# Mutations in an antibody Fv against a copper-binding protein

A lysine on a strand of the target, a copper-binding protein, meets both variable domains of the starting antibody Fv. All structures and outcomes here are computed: statements about binding describe predicted interface quality, untested by experiment.

Target sequence: MNLKIATALVLSLSTAGIARAEITVSEAYARAAMPSAPTGAIYMVLHNDGPEDDRLLAAESEIAAKTMLHGSSESAGGVMKMTGHAQGVVIPAGGSHAFAQGGDHVMLMGLTRSLEQGATVSLVLTFEQAGEMRLEVPVDLER

Starting Fv: VH: DVQLQESGPGLVKPSQSLSLTCTVTGYFYARSYLLNWIRQFPGNKLEWMGYIYNGEIIQYNPSLKSRISITRDTSKNQFFLQLNSVTTEDTATYYCAIQRRNTYYWGQGTLVTVSA VL: DIVLTQSPTIMSVSPGEKVTLTCSASSSIYKNGLYWYQQKPGSSPKVWIYSASNLASGVPARFSGSGSGTSYSLTISSMEAEDAASYFCLQSSPDSDTFGGGTKLELK

Predicted structure:
Amino acid sequence: MNLKIATALVLSLSTAGIARAEITVSEAYARAAMPSAPTGAIYMVLHNDGPEDDRLLAAESEIAAKTMLHGSSESAGGVMKMTGHAQGVVIPAGGSHAFAQGGDHVMLMGLTRSLEQGATVSLVLTFEQAGEMRLEVPVDLER
Amino acid sequence: DVQLQESGPGLVKPSQSLSLTCTVTGYFYARSYLLNWIRQFPGNKLEWMGYIYNGEIIQYNPSLKSRISITRDTSKNQFFLQLNSVTTEDTATYYCAIQRRNTYYWGQGTLVTVSA
Amino acid sequence: DIVLTQSPTIMSVSPGEKVTLTCSASSSIYKNGLYWYQQKPGSSPKVWIYSASNLASGVPARFSGSGSGTSYSLTISSMEAEDAASYFCLQSSPDSDTFGGGTKLELK
Repeated sequence: MNLKIATALVLSLSTAGIARAEITVSEAYARAAMPSAPTGAIYMVLHNDGPEDDRLLAAESEIAAKTMLHGSSESAGGVMKMTGHAQGVVIPAGGSHAFAQGGDHVMLMGLTRSLEQGATVSLVLTFEQAGEMRLEVPVDLER
Repeated sequence: DVQLQESGPGLVKPSQSLSLTCTVTGYFYARSYLLNWIRQFPGNKLEWMGYIYNGEIIQYNPSLKSRISITRDTSKNQFFLQLNSVTTEDTATYYCAIQRRNTYYWGQGTLVTVSA
Repeated sequence: DIVLTQSPTIMSVSPGEKVTLTCSASSSIYKNGLYWYQQKPGSSPKVWIYSASNLASGVPARFSGSGSGTSYSLTISSMEAEDAASYFCLQSSPDSDTFGGGTKLELK
């Protein structure tokens, strides 16, 4: 029985010329309580592959009159409070930050069209270090 | 179509409160709009005062935050401005406005003079 | 807090001339939150341009908007008499709105 040792040449795409890593996004989706609701939300996970903290300063979408980085905080008594993130949201170096149901989210206020299952929502994120990032976020009313 | 009309006293004395009502007529689903108050001073400078959205989210201009209140009454298609402790610097034309992304309706404005 | 500066305060322009109105922000703002309003005497303001460059419904094609960061402009390719009005820029953020001081555009 002859076992051939195949040397696989793995071509890695080198990013050796890039001086800095950037933010990546996973698990992004948009929803509302129903397709015709006037308010929607976007959830996602932001990953910072860079050597320094970054800060999400703003989120914007063409379908909303205002877009707010919104979330909850816990007081000393354990009471959940709905608040805006006027100072932005820190994404730690080498870490991540989740925008998840029951926590932080991107609030879409004054929607001009329905969020239909399978459609997409355009989202622009601006980071203090990474700059602008443009996303097409799928609507998923079942999550 | 939707129309907005401001109402309230045109003259208020210093140190008192200014109270205005915005009445909305026509077809109107209030939950889908940001409900704003804006004022325009003598000399035409505009100042956004605040909004209420969906009865739950309220934002005020930081310069007014200590003395402003915006509320609504969905049973009458009305929303309200209260500005406490007024001075002559609060003399302005007050507008209500409702907003979605591409849809805007402004009232005609009402002049409020703060004078002794 | 963001300050919007519009200059000049008054501009006189002949019919057919190109007009450029400027709006400078004290810090970088989003073009999606940048609006232009037109106001004629005796009337309430009307949204003229939204998201820095999109014309509101009914606005003539001779108008355009541009800019990013701290510098924005409204351009009229050829001045017409009906364009005489005051123009205000506004920045809209999640927790506040800020108006510029306005430019009064007059017909010569």

Numbering is sequential along each chain. Antibody residues carry VH or VL, and unprefixed residues belong to the target. The lysine, K66, forms a salt bridge with VL D97, hydrogen-bonds to VL S92 and the VL S93 backbone, and rests against VH L34 and VH Y51.

## VH L34K

VH L34K, in CDR-H1, is predicted to diminish binding relative to the start. The leucine lies against K66, so a lysine plausibly brings charge repulsion, although the variant has no reliable pose to confirm this.

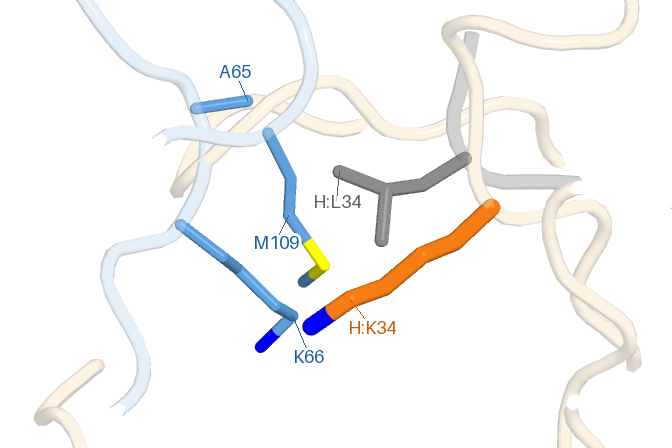
VH L34K is overlaid on the earlier pose near A65, K66 and M109, with the old side chain gray, the new one orange and target residues blue. In every panel, a dashed line is a polar contact in that particular model; the text follows the consensus of the predictions, so the two can differ.

## VH I57R

Computed binding goes down with VH I57R in CDR-H2. The isoleucine contacts M107 and M109, a nonpolar patch that probably suits a charged group poorly. The arginine's placement is uncertain.

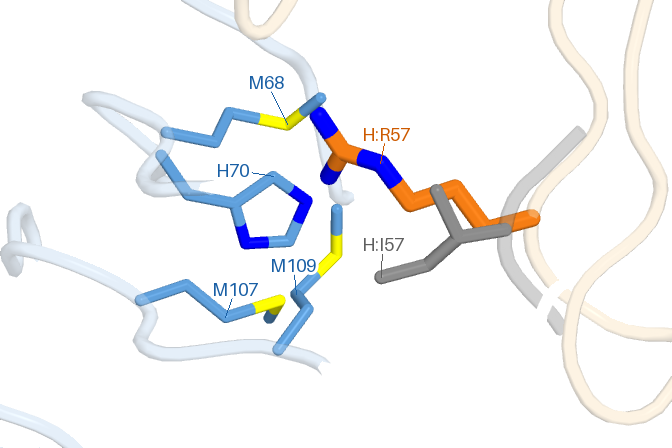
VH I57R is overlaid on the earlier pose beside M68, H70, M107 and M109.

## VH R100F and VL Y30R/G33S

VH R100F with VL Y30R/G33S is predicted to boost binding and becomes the working design. In CDR-H3, VH R100 only grazes the target, and the phenylalanine makes no lasting contact. In CDR-L1, VL R30 keeps the tyrosine's contact with E60 but not A58, while VL position 33 has no stable partner before or after. VH R101 also loses I63 and A64. These contacts do not explain the gain, and no single mutation can be credited.

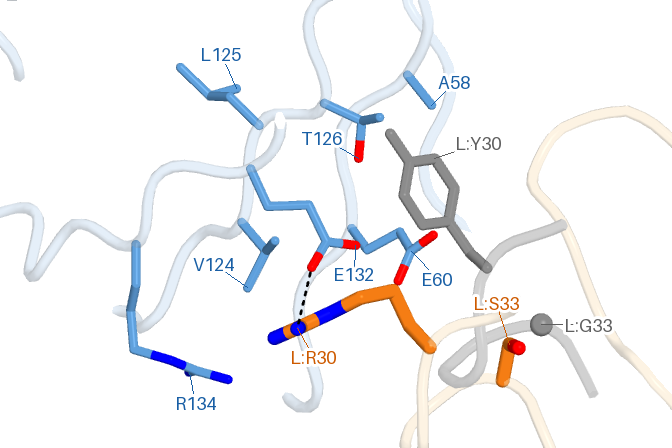
VL Y30R/G33S is shown with target residues including A58, E60, T126 and E132.

## VL D95Y

The CDR-L3 variant VL D95Y is predicted to bind more tightly and is carried forward. Whereas the aspartate has no persistent contact, the tyrosine lies against M68, G84, H85 and A86 and hydrogen-bonds to the L69 backbone. Its ring and hydroxyl appear to extend the interface.

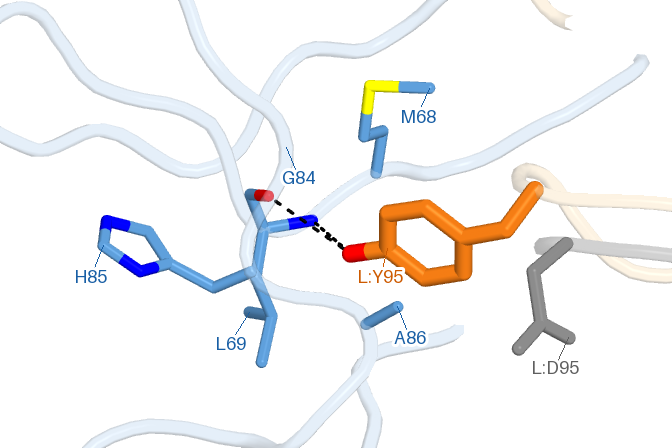
VL D95Y is shown with M68, L69, G84, H85 and A86.

## VL P94K

VL P94K is predicted to diminish binding sharply. The proline contacts T67 and M68, but the lysine merely brushes K66, and the VL S93 backbone loses its hydrogen bond to K66. Proline may help shape CDR-L3 for that bond.

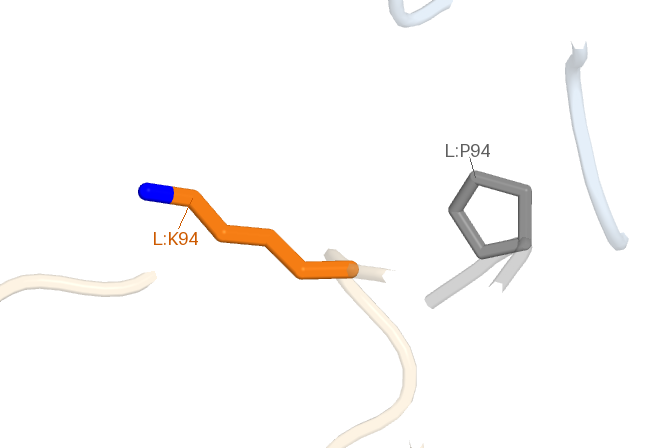
VL P94K is shown with the old binder overlaid on the new pose and no target residue close enough to draw.

## VH Y51R/R101K and VL R30V

Combining VH Y51R/R101K with VL R30V lowers computed binding. VH R51 puts a positive charge near K66 in place of aromatic packing, while VH K101 retains contact with T112. VL V30 gives up the salt bridges to E60 and E132 and the hydrogen bond to T126 that arginine makes in the working design. The pose shifts, and VH Y53 loses hydrogen bonds to T39 and G110. Repulsion from K66 is a plausible cause but is not isolated.

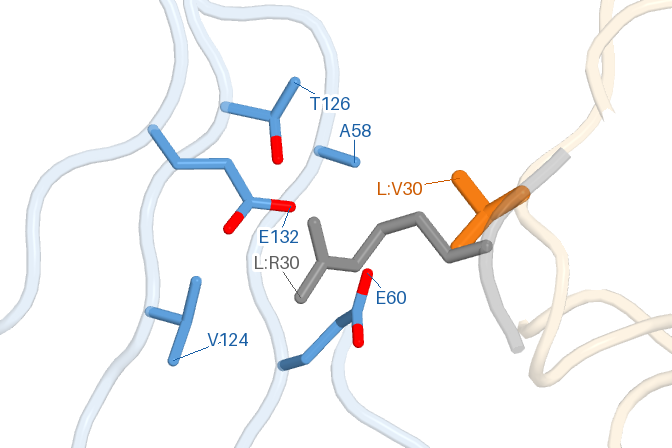
VL R30V is shown with A58, E60, V124, T126 and E132.

## VH I57M and VL P94L/D97R

VH I57M with VL P94L/D97R is predicted to bind far more weakly. The original residues supply packing against H70 and M107 (VH I57), packing against T67 and M68 (VL P94), and the K66 salt bridge (VL D97). Charge reversal beside K66 is a likely contributor, but the mutations come together and yield no dependable pose.

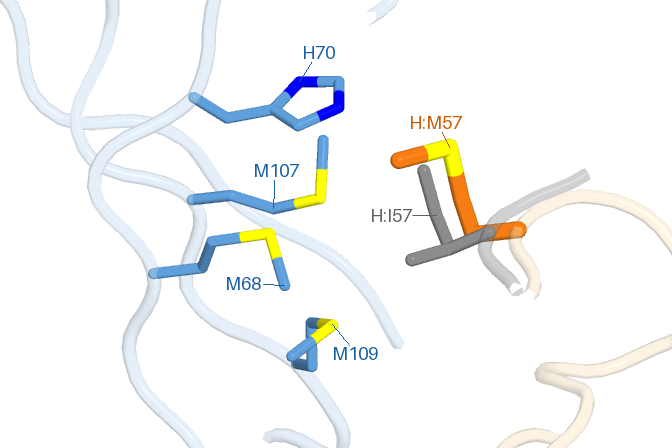
VH I57M is overlaid on the earlier pose near M68, H70, M107 and M109.

## VH Y53H

VH Y53H, in CDR-H2, is predicted to diminish binding. Histidine preserves the M109 contact and hydrogen bonds to T39 and the G110 backbone. It loses the bond to the P38 backbone and packing against T39 and G110, suggesting that the smaller ring cannot span this patch. VH Q59 also leaves M68.

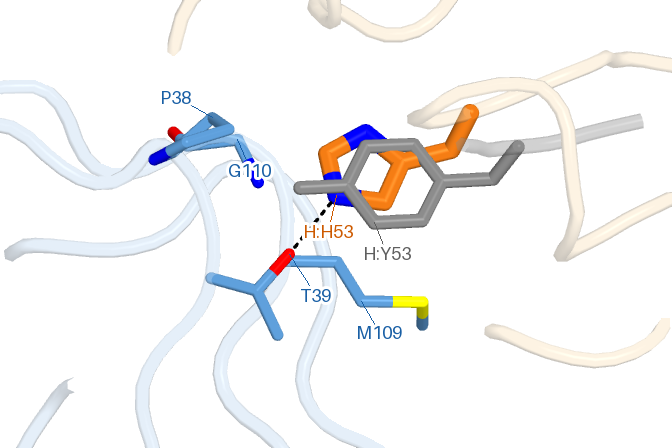
VH Y53H is shown with P38, T39, M109 and G110.

## VH Y53G

Computed binding also goes down with VH Y53G. Glycine sustains none of the tyrosine's contacts, and the pose shifts. VH R31 and VH N54 now reach P38, and VL R30 gains A58 while losing its E132 salt bridge. The new contacts apparently cannot replace the ring.

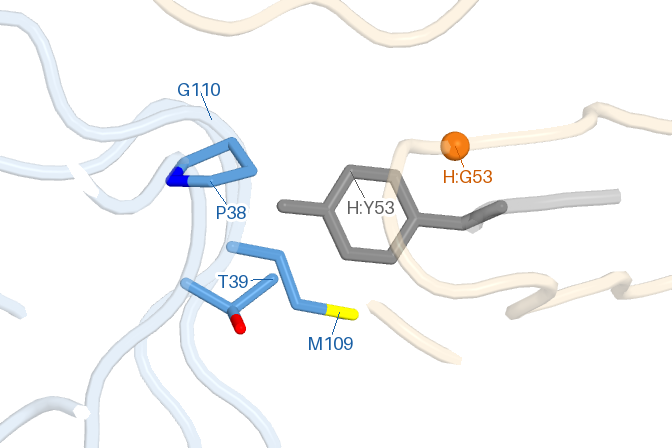
VH Y53G appears alongside P38, T39, M109 and G110.

## VH Y51A

The VH Y51A variant is predicted to bind much more weakly. Alanine removes the ring lying against K66, and no trustworthy pose remains. The tyrosine probably supports the lysine's long aliphatic stem.

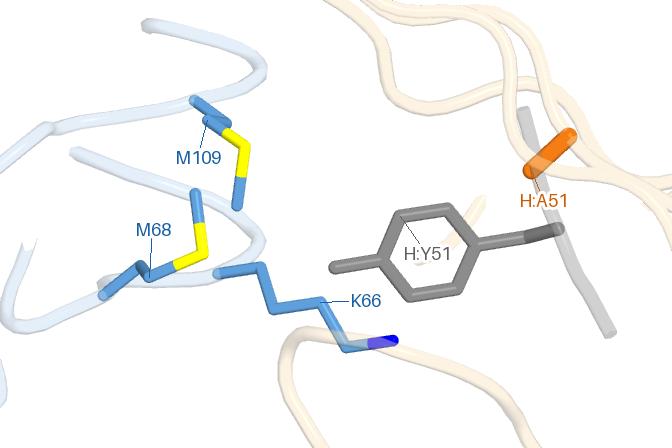
VH Y51A is shown with K66, M68 and M109.

## VH S32R and VL P94K/D97Y

Computed binding falls steeply with VH S32R and VL P94K/D97Y. VH S32 originally just skims P38, whereas the VL mutations remove packing against T67 and M68 and the K66 salt bridge. The Fv adopts a different pose, in which the new residues only graze D49, D53 and A93, respectively. VL P94K is damaging alone, so the others' contributions are unclear.

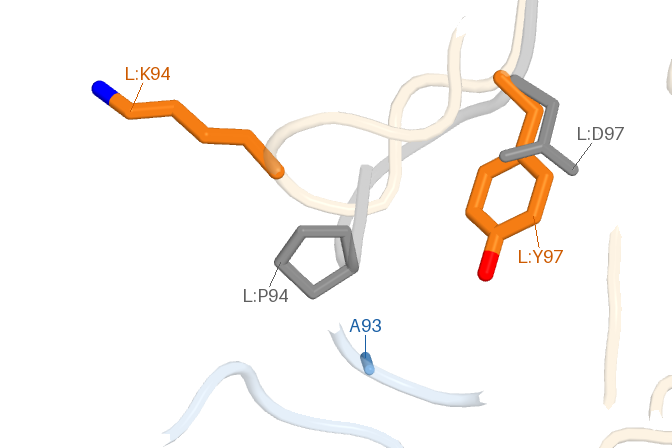
VL P94K/D97Y is shown with A93, the old binder being overlaid on the new pose.

## VH Q99W and VL R30H/P94R

VH Q99W with VL R30H/P94R leaves predicted binding about the same and is not retained. Unlike the loosely engaged glutamine, VH W99 rests on A65 and hydrogen-bonds to its backbone. VL H30 contacts E60, V124 and E132 without salt bridges, and VL S33 gains a hydrogen bond to E60. VL R94 contacts L57 instead of T67 and M68, while VH Y51 and VL S93 lose their interactions with K66. Gains may offset losses.

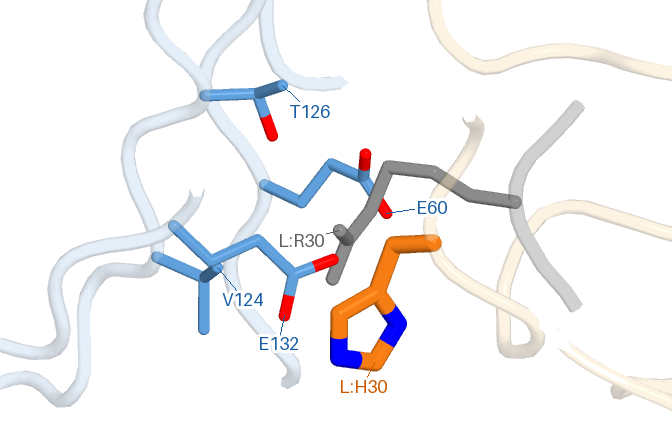
VL R30H is shown with E60, V124, T126 and E132.

## VL R30D

VL R30D has little effect on computed binding, and the arginine stays. Aspartate forfeits the salt bridges and the T126 hydrogen bond and places negative charge near E60 and E132. It does remove a like-charge approach to R134, but the contacts do not readily explain such tolerance. These salt bridges seem dispensable.

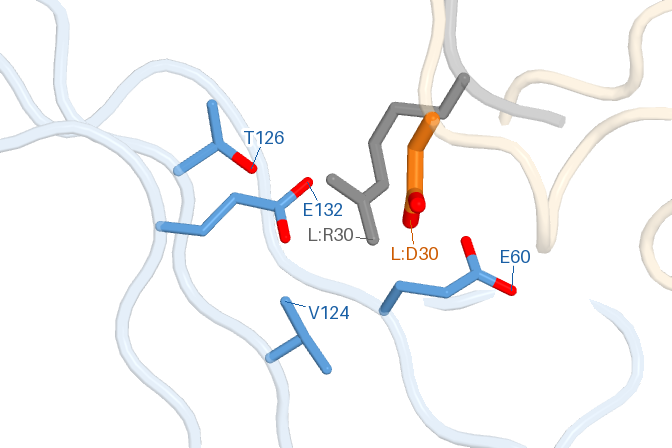
VL R30D appears alongside E60, V124, T126 and E132.

## VL Y95L

VL Y95L is predicted to diminish binding. Leucine holds neither the packing against M68 and G84 to A86 nor the L69 backbone bond. Since aspartate also fails to engage, this patch appears to favor tyrosine's reach and hydroxyl over hydrophobicity alone.

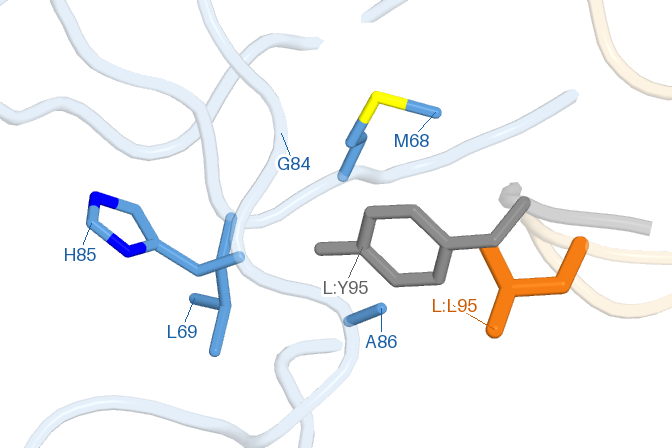
VL Y95L is shown with M68, L69, G84, H85 and A86.

## VH R101P

VH R101P is predicted to boost binding greatly and joins the working design. Arginine here contacts only T112, while proline adds I63, A64 and A65. Nearby VH Q99 gains packing and a hydrogen bond with K66. The compact, rigid residue may seat CDR-H3 more snugly, outweighing the loss of the VH Q59 contact with M68 and the VL R30 salt bridge with E132.

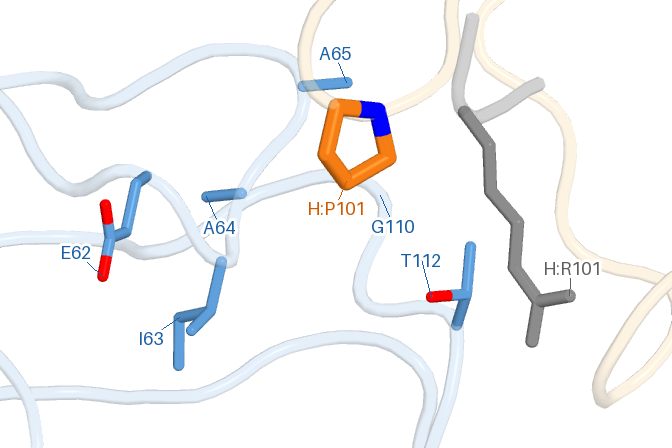
VH R101P is shown with target residues including I63, A64, A65 and T112.

## VH Y29F

Computed binding is essentially unchanged by VH Y29F in CDR-H1, and the tyrosine is kept. Phenylalanine loses hydrogen bonds to the S36 and S114 backbones but lies against S36 and L111 to S114, suggesting that the hydroxyl adds little.

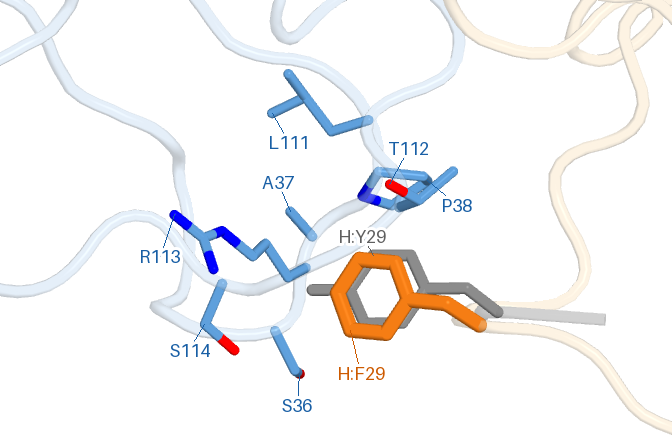
VH Y29F is shown with S36 to P38 and L111 to S114.

## VH R100F/R101P and VL Y30R/G33S/D95Y

The best design overall carries these mutations and is predicted to bind far more tightly than the start, with a confidently modelled interface.

Final Fv: VH: DVQLQESGPGLVKPSQSLSLTCTVTGYFYARSYLLNWIRQFPGNKLEWMGYIYNGEIIQYNPSLKSRISITRDTSKNQFFLQLNSVTTEDTATYYCAIQFPNTYYWGQGTLVTVSA VL: DIVLTQSPTIMSVSPGEKVTLTCSASSSIRKNSLYWYQQKPGSSPKVWIYSASNLASGVPARFSGSGSGTSYSLTISSMEAEDAASYFCLQSSPYSDTFGGGTKLELK

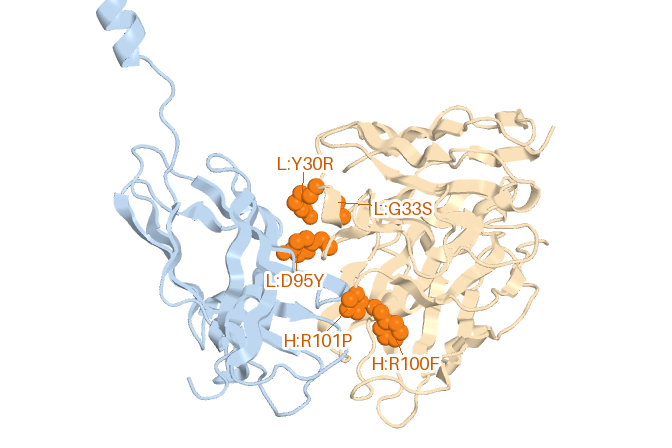
The final complex shows the target in pale blue, the Fv in pale orange and side chains differing from the start as orange spheres.

The predictions favor surrounding K66 with nonpolar packing from VH L34, an aromatic ring at VH Y51, an acid at VL D97, and hydrogen bonds from VH Q99, VL S92 and VL S93. Around this core, they favor tyrosines that both pack and bond to the target backbone (VH Y53 and VL Y95), a nonpolar VH I57 against the methionines, and proline at VH 101. Proline is also the safest choice at VL 94, although arginine is tolerated in one combination. The charge at VL 30 and the hydroxyl of VH Y29 appear to matter little. The predictions disfavor adding positive charge beside K66 or the methionine patch, and shrinking the tyrosines at VH 51, VH 53 or VL 95.